The starting design was a 115-residue nanobody modelled against a TrfB transcriptional repressor domain-containing protein from the Pseudomonas aeruginosa group.

Target sequence: MTQPQKPTLTLLQFEVIAYFIRSRDPARTAARLVLVEGHSNTEAVAATSMTKAAVSNAVNRFRKAHLRILDAYLPPE

Starting nanobody: QLQLVESGGGLVQAGGSMRLSCAASRNTEFYVVGWHRQAPGKQRELVAKILMGLTRYADSVKGRFTISRDNTKNTVYLQMNSLKVEDTAVYYCAAANIGTLETYWGQGTQVTVSS

Here is the predicted structure of the unmutated complex.
């Protein structure tokens, strides 16, 4: 399984993205545990009582938003 | 008003390495910061950009160039390895604030790769 390194966000970076995508609990807490605090998805499942899929989706929603923001600015042209 | 100052350019032999710096007058954590270049007679092109650790590269520089950010110094770097004569250009730092259409540009720094 290929596991590309994803950057860990600071709390402030996380909160900015969370605001724009209107992230809400418990998905927001799950994503924060993984992206800011560096917990595994399994640890976030245990802490939030979400399913594995729901935690994965919550984290990926942040990663996708981050990439879309990056791609929207300074276009290649 | 954000000010950007490039440094680190100069003359380098093909195959060599060089690091460019883009110092910002204030924090750019929530800016997309990038390097563009313009060779004589060519259009300005994006080389690399970074937002909060996530990066994108032009195909022509992938594997050779690395963009990075040091938030403690308000500085973005472009590490250029395995330089080619085709990399000769003026390199510009640019920054765009998230949520606005404003883009700020530095004055540029010349990179010349000799064979």
């Amino acid at each position: 399984m290929t596991q590309p390194q994803k950057p860990t966000l600071t709390l402030l970076q996380f909160e900015v993205i969370a605001y724009f995508i209107r992230s809400r609990d418990p998905a927001r807490t799950a994503a924060r545990l993984v992206l800011v605090e560096g917990h595994s998805n399994t640890e976030a499942v245990a802490a939030t009582s979400m399913t594995k899929a729901a935690v994965s989706n919550a984290v990926n929603r942040f990663r996708k938003a981050h990439l879309r923001i990056l791609d929207a600015y300074l276009p290649p042209e | 008003q954000l000010q950007l100052v490039e440094s680190g350019g100069g003359l380098v032999q093909a195959g060599g390495s060089m690091r460019l710096s883009c110092a910002a007058s204030r924090n750019t954590e929530f800016y997309v910061v990038g390097w563009h270049r313009q060779a004589p007679g060519k259009q300005r092109e994006l080389v690399a950009k970074i937002l909060m650790g996530l990066t994108r590269y032009a195909d022509s520089v992938k594997g050779r160039f690395t963009i990075s950010r040091d938030n403690t110094k308000n500085t973005v770097y472009l590490q250029m390895n395995s330089l080619k004569v085709e990399d000769t250009a003026v390199y510009y730092c640019a920054a765009a604030n998230i949520g606005t259409l404003e883009t700020y540009w530095g004055q540029g720094t010349q990179v010349t790769v000799s064979s």

All structures and outcomes here were computed from predictions of the interface, and none was measured. Numbering is sequential along each chain rather than by an antibody scheme, and residues are the nanobody's unless marked as the target's.

In CDR1, E29 and F30 lay against the target's helical stretch from L12 to V16. CDR2 covered the target's H66 to D71, with M52 reaching across to target Q13 and I17. V32, H36, K49, A94 and A96 gathered around target L74, while framework L46 made a backbone-to-backbone hydrogen bond with target P76. Each trial made swaps in the template, meaning the best design so far.

## Trial 1: K49→M and L54→R

Per the model, binding after K49→M and L54→R moved downward relative to the starting template. K49 had hydrogen-bonded to the backbone of target L70, Y73 and L74, and L54 had rested on target H66, L67 and L70. The variant had no reliable pose. Methionine cannot donate those bonds and arginine puts charge on a largely nonpolar patch, so either could be responsible.

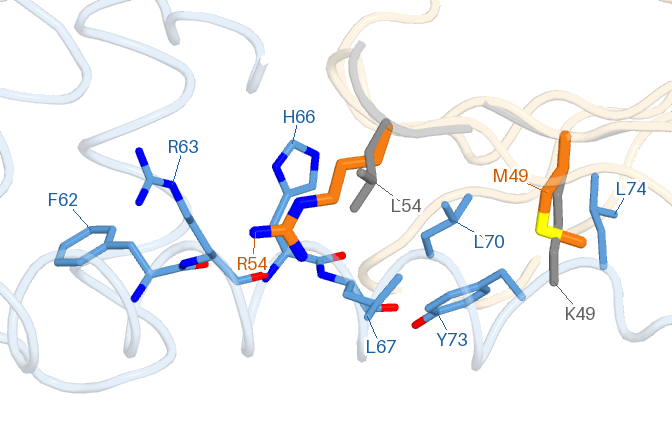
K49→M and L54→R laid onto the earlier pose near target H66, L67, L70, Y73 and L74, with old side chains gray, new ones orange and target residues blue. The close-ups each come from a single predicted structure, whose polar contacts are dashed; a bond that most other predictions lack is treated as absent in the text.

## Trial 2: R56→K and N97→D

With R56→K and N97→D, predicted binding deteriorated. R56 had formed a salt bridge with target D71 and leaned on target L67 and L70, while N97 only grazed target Y73. Lysine keeps the positive charge, which casts some suspicion on the new aspartate, but the pose was too uncertain to tell.

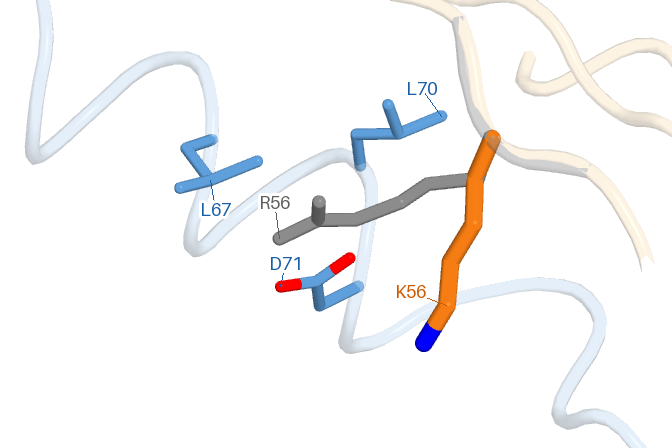
R56→K overlaid on the earlier pose beside target L67, L70 and D71.

## Trial 3: L101→G

Engineered into the template, L101→G tightened predicted binding and was carried forward. This CDR3 leucine had made no steady contact, and glycine merely brushed target Y73. The backbone hydrogen bond to that tyrosine shifted from G99 to I98, suggesting that a small, flexible residue let the loop settle differently.

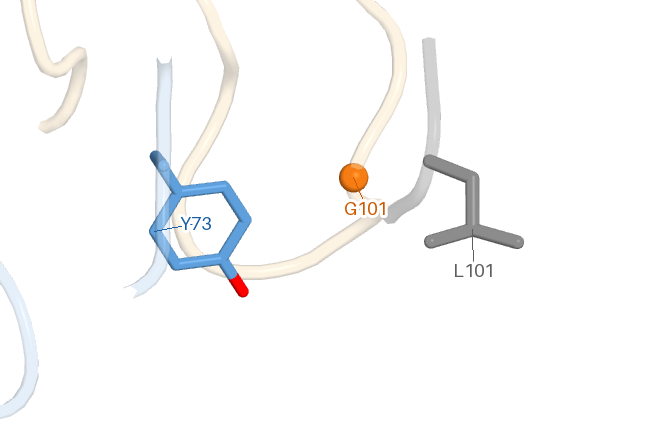
L101→G beside target Y73.

## Trial 4: E29→Y and T55→W

After E29→Y and T55→W, modelled binding fell far below the template's. E29 had hydrogen-bonded to target Q13, whereas T55 scarcely met target L70. No dependable pose emerged. Loss of the glutamate's bond or the bulk of either ring may have mattered.

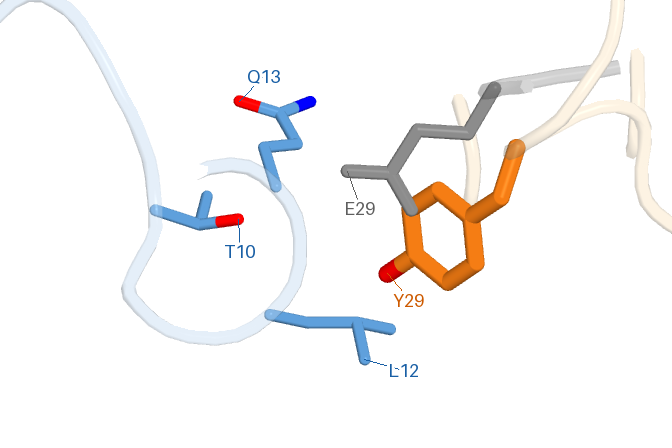
E29→Y with target T10, L12 and Q13.

## Trial 5: M52→F and R56→K

For M52→F with R56→K, predicted binding improved greatly, and both entered the template. M52 had been touching target Q13 and H66; phenylalanine also reached target L9 and I17. K56 kept the salt bridge to target D71 but gave up arginine's packing. Elsewhere, H36 gained a hydrogen bond to the backbone of target P75, while E29 and L51 lost some packing. A ring filling the space between the target's helices seems the likelier source of the gain, though neither swap was tested alone.

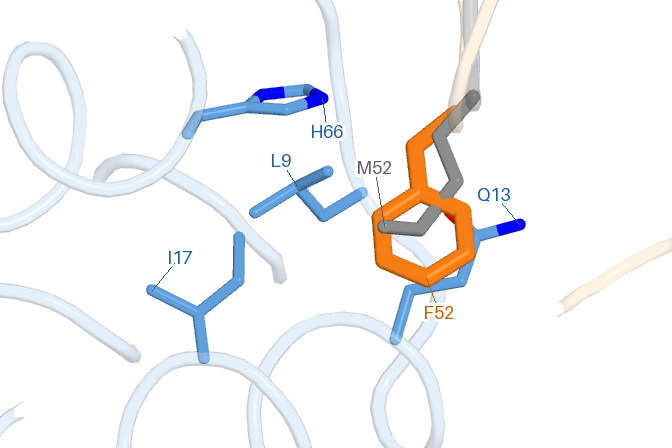
M52→F among target L9, Q13, I17 and H66.

## Trial 6: K56→I and G99→F

Built into the template, K56→I and G99→F strengthened computed binding, and both were kept. Isoleucine traded the salt bridge for packing against target L67, L70 and D71. Where G99 had made no lasting contact, phenylalanine met target V16 and F20. I98 also reached target F20, and L51 regained target L70. Broader nonpolar contact probably explains the gain, but the credit cannot be divided.

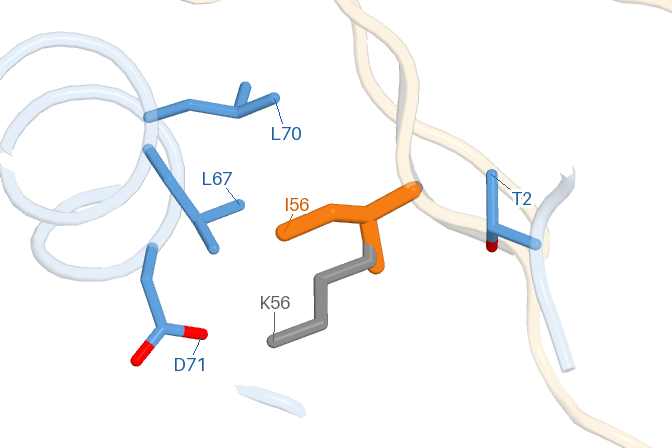
K56→I beside target L67, L70 and D71.

## Trial 7: E29→D and L54→E

According to the model, E29→D and L54→E moved binding downward. Aspartate preserved the hydrogen bond to target Q13. E54 still touched target H66 and L67 but lost leucine's contact with target L70, and I56 slipped off target L67. This suggests that a carboxylate suits the leucine-rich surface poorly, although the shorter D29 may have contributed.

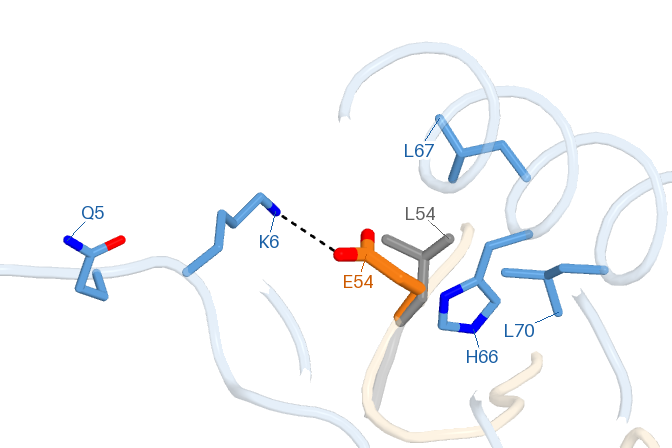
L54→E near target H66, L67 and L70.

## Trial 8: F30→I and G34→P

With F30→I and G34→P, predicted binding deteriorated sharply. F30 had covered target L12, Q13 and V16, and G34 lay just within reach of target L74. The variant could not be placed with confidence. Isoleucine lacks the ring's broad face, and proline could distort the strand beneath the binding surface.

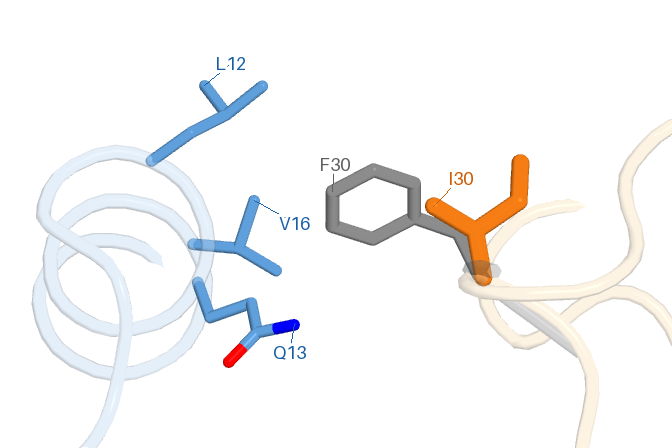
F30→I superimposed on the earlier pose with target L12, Q13 and V16.

## Trial 9: F30→I and A94→T

Introduced together, F30→I and A94→T greatly loosened modelled binding. A94 had sat against target L74, where a branched threonine might not fit, and again the pose was unreliable. Both variants carrying I30 fared badly, hinting that the ring matters, but each had another plausible cause.

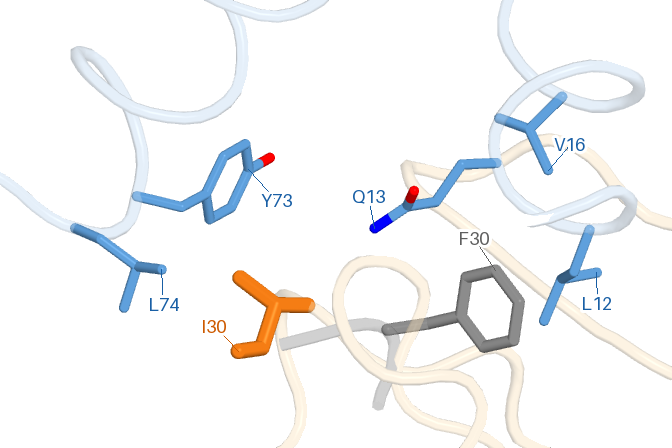
F30→I with target L12, Q13, V16, Y73 and L74.

## Trial 10: V33→L and L54→F

Per the model, binding after V33→L and L54→F dropped steeply. Position 33 only skimmed target L74 in either form. F54 kept target H66 and L67 and added target R63, but left target L70, as E54 had. That shared loss may matter, though the contacts alone do not explain so large a fall.

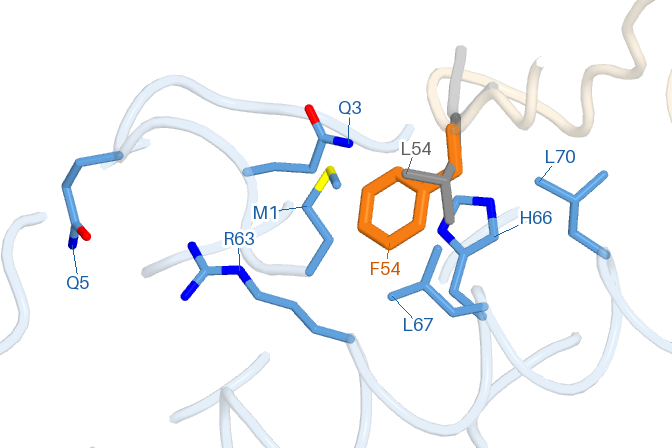
L54→F near target R63, H66, L67 and L70.

## Trial 11: F52→Y

For F52→Y alone, predicted binding was far weaker than the template's. Phenylalanine had nestled among target L9, Q13, I17 and H66, while tyrosine gave no trustworthy pose. The only addition was a hydroxyl, so the site probably lacks either room or a hydrogen-bond partner for it.

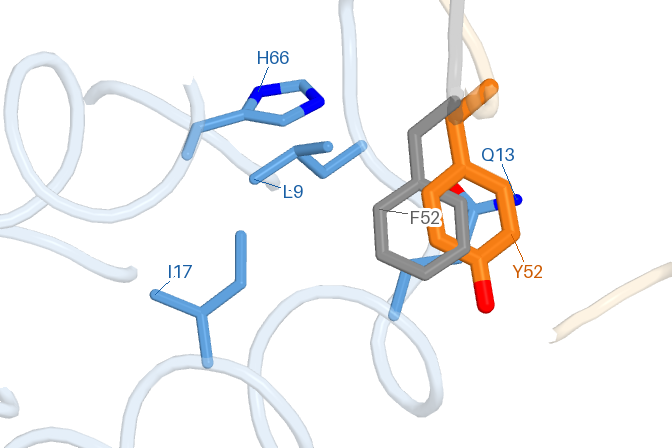
F52→Y laid onto the earlier pose among target L9, Q13, I17 and H66.

## Trial 12: F52→N and F99→Y

Placed in the template, F52→N and F99→Y loosened computed binding substantially. N52 hydrogen-bonded to target Q13 but lost the ring's packing, and Y99 kept target V16 while losing target F20. F30 also left target V16, and I98 left target F20. E29 gained hydrogen bonds to target T10 and Q13, yet the added polar contacts apparently could not replace the nonpolar ones.

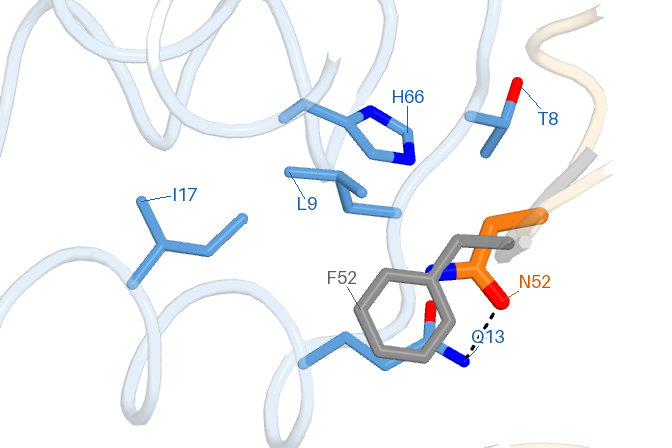
F52→N with target L9, Q13, I17 and H66.

## Trial 13: G53→L and A96→W

After G53→L and A96→W, modelled binding moved far downward. G53 had hardly touched target P7, while A96 had fitted against target Y73 and L74. With no firm pose, the cause is conjecture: tryptophan may overfill a space suited to a methyl group, or leucine may strain the CDR2 turn.

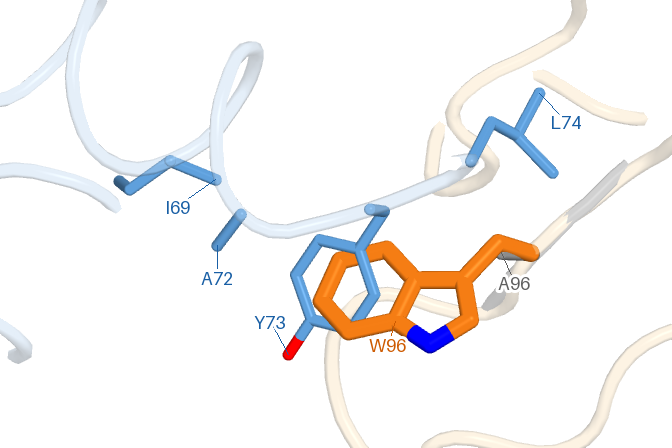
A96→W overlaid on the earlier pose near target I69, A72, Y73 and L74.

## Trial 14: F52→L and A96→I

With F52→L and A96→I, expected binding deteriorated severely, and the pose became uncertain. Both swaps kept nonpolar character, which points toward shape. Leucine may underfill the ring's site by target L9 and I17, and isoleucine may crowd target Y73 and L74.

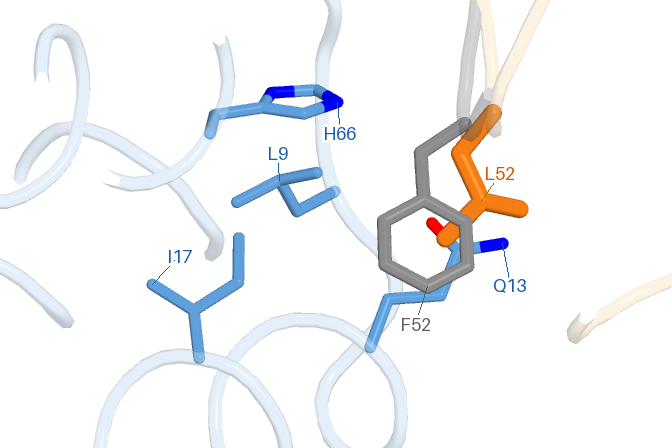
F52→L set onto the earlier pose among target L9, Q13, I17 and H66.

## Trial 15: I50→L and Y57→E

Engineered into the template, I50→L and Y57→E left predicted binding about the same, and neither was retained. Position 50 grazed target L70 before and after, and position 57 had no consistent contact in either form. Their marginal part in the interface probably explains the tolerance.

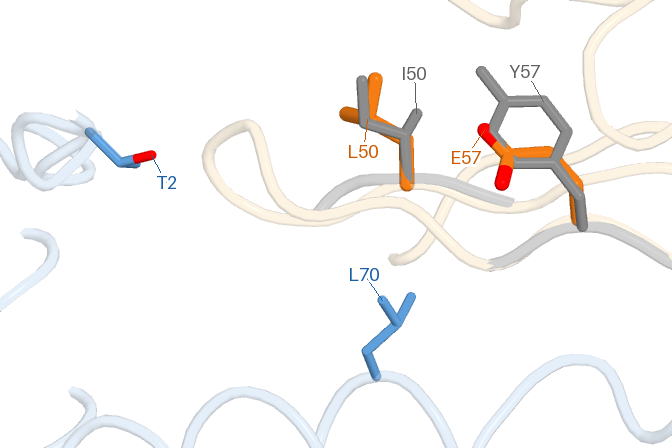
I50→L and Y57→E with target T2 and L70.

## Trial 16: L51→R and A96→Y

In the model, L51→R and A96→Y sent binding sharply downward. L51 had lain against target I69 and L70, with a backbone hydrogen bond to target H66. The variant found no convincing pose. Arginine could bury a charge there, and tyrosine was another large replacement for the alanine beside target Y73 and L74.

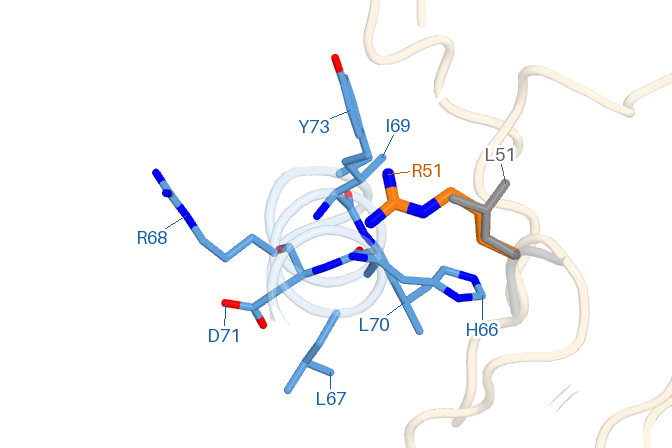
L51→R laid onto the earlier pose near target H66, I69, L70 and Y73.

## Trial 17: F52→N

For F52→N by itself, predicted binding deteriorated greatly. No reliable pose remained, presumably because a small polar amide cannot replace the ring against target L9 and I17. This swap could thus have sufficed for the decline in trial 12, leaving the effect of F99→Y unresolved.

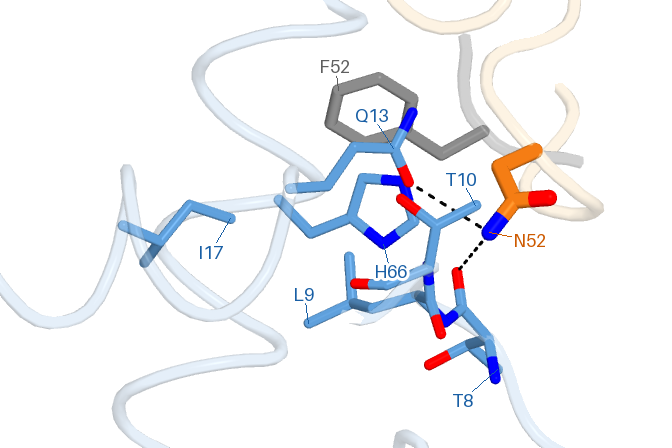
F52→N beside target L9, T10, Q13, I17 and H66.

## Trial 18: E29→Q and V32→Y

Added to the template, E29→Q and V32→Y made computed binding much looser. The pose was unresolved, but glutamine could in principle keep glutamate's hydrogen bond to target Q13. V32 had been tucked against target L70, Y73 and L74, so crowding by tyrosine seems the likelier cause.

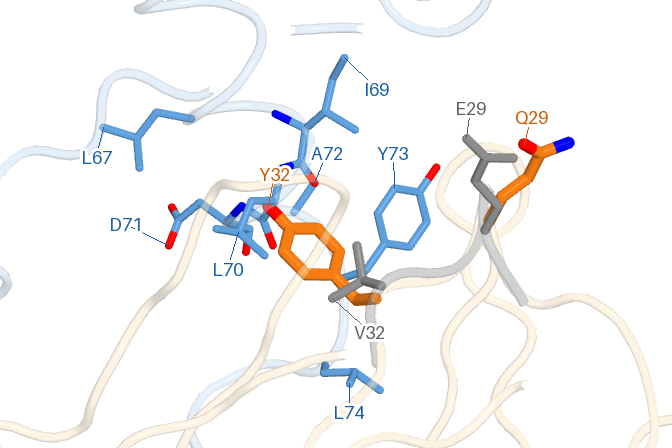
V32→Y and E29→Q overlaid on the earlier pose, with target L70, Y73 and L74.

## Trial 19: V33→N and G101→Y

Per the model, binding after V33→N and G101→Y fell far below the template's, with no secure pose. V33 and G101 had only brushed target L74 and Y73, respectively, so lost contacts explain little. Asparagine may disturb the nanobody's core, and tyrosine may restrict CDR3 as leucine perhaps had.

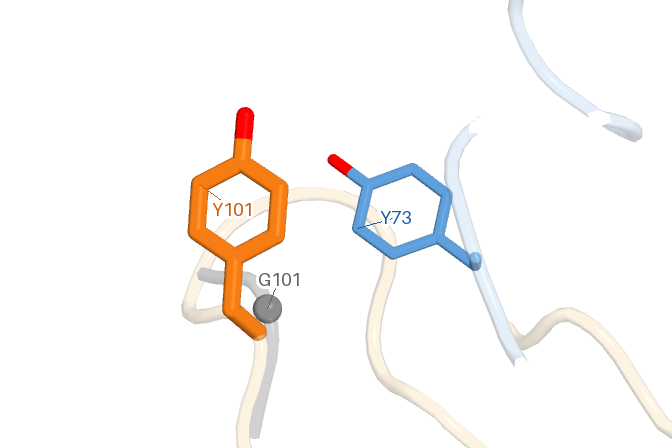
G101→Y superimposed on the earlier pose beside target Y73.

## What the predictions favor

The best design was the template from trial 6, carrying M52→F, R56→I, G99→F and L101→G relative to the start. Its predicted binding was far better than the starting design's, and its interface was modelled with confidence.

Final nanobody: QLQLVESGGGLVQAGGSMRLSCAASRNTEFYVVGWHRQAPGKQRELVAKILFGLTIYADSVKGRFTISRDNTKNTVYLQMNSLKVEDTAVYYCAAANIFTGETYWGQGTQVTVSS

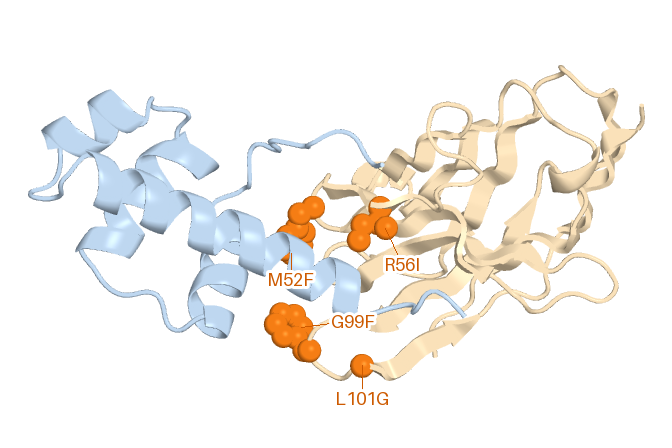
The whole final complex, with the target pale blue, the nanobody pale orange and side chains that differ from the start as orange spheres.

The predictions favor closely fitted nonpolar side chains along this target's helices. The clearest case is phenylalanine at 52, against target L9, Q13, I17 and H66. Paired swaps also support phenylalanines at 30 and 99, spanning target L12 to F20, and aliphatic residues at 51, 54 and 56 around target L70. A salt bridge to target D71 appears dispensable.

Around target Y73 and L74, the predictions favor small residues at 32, 94 and 96, with glycine at 101. The polar anchors worth keeping are K49, H36 and the backbone of L46, all bonded to the target's backbone, and E29 beside target Q13. Positions 50 and 57 appear more forgiving. The models argue most directly against tyrosine or asparagine at 52 and, less certainly, against charge at 51 or 54, a ring at 54, and added bulk around target L74.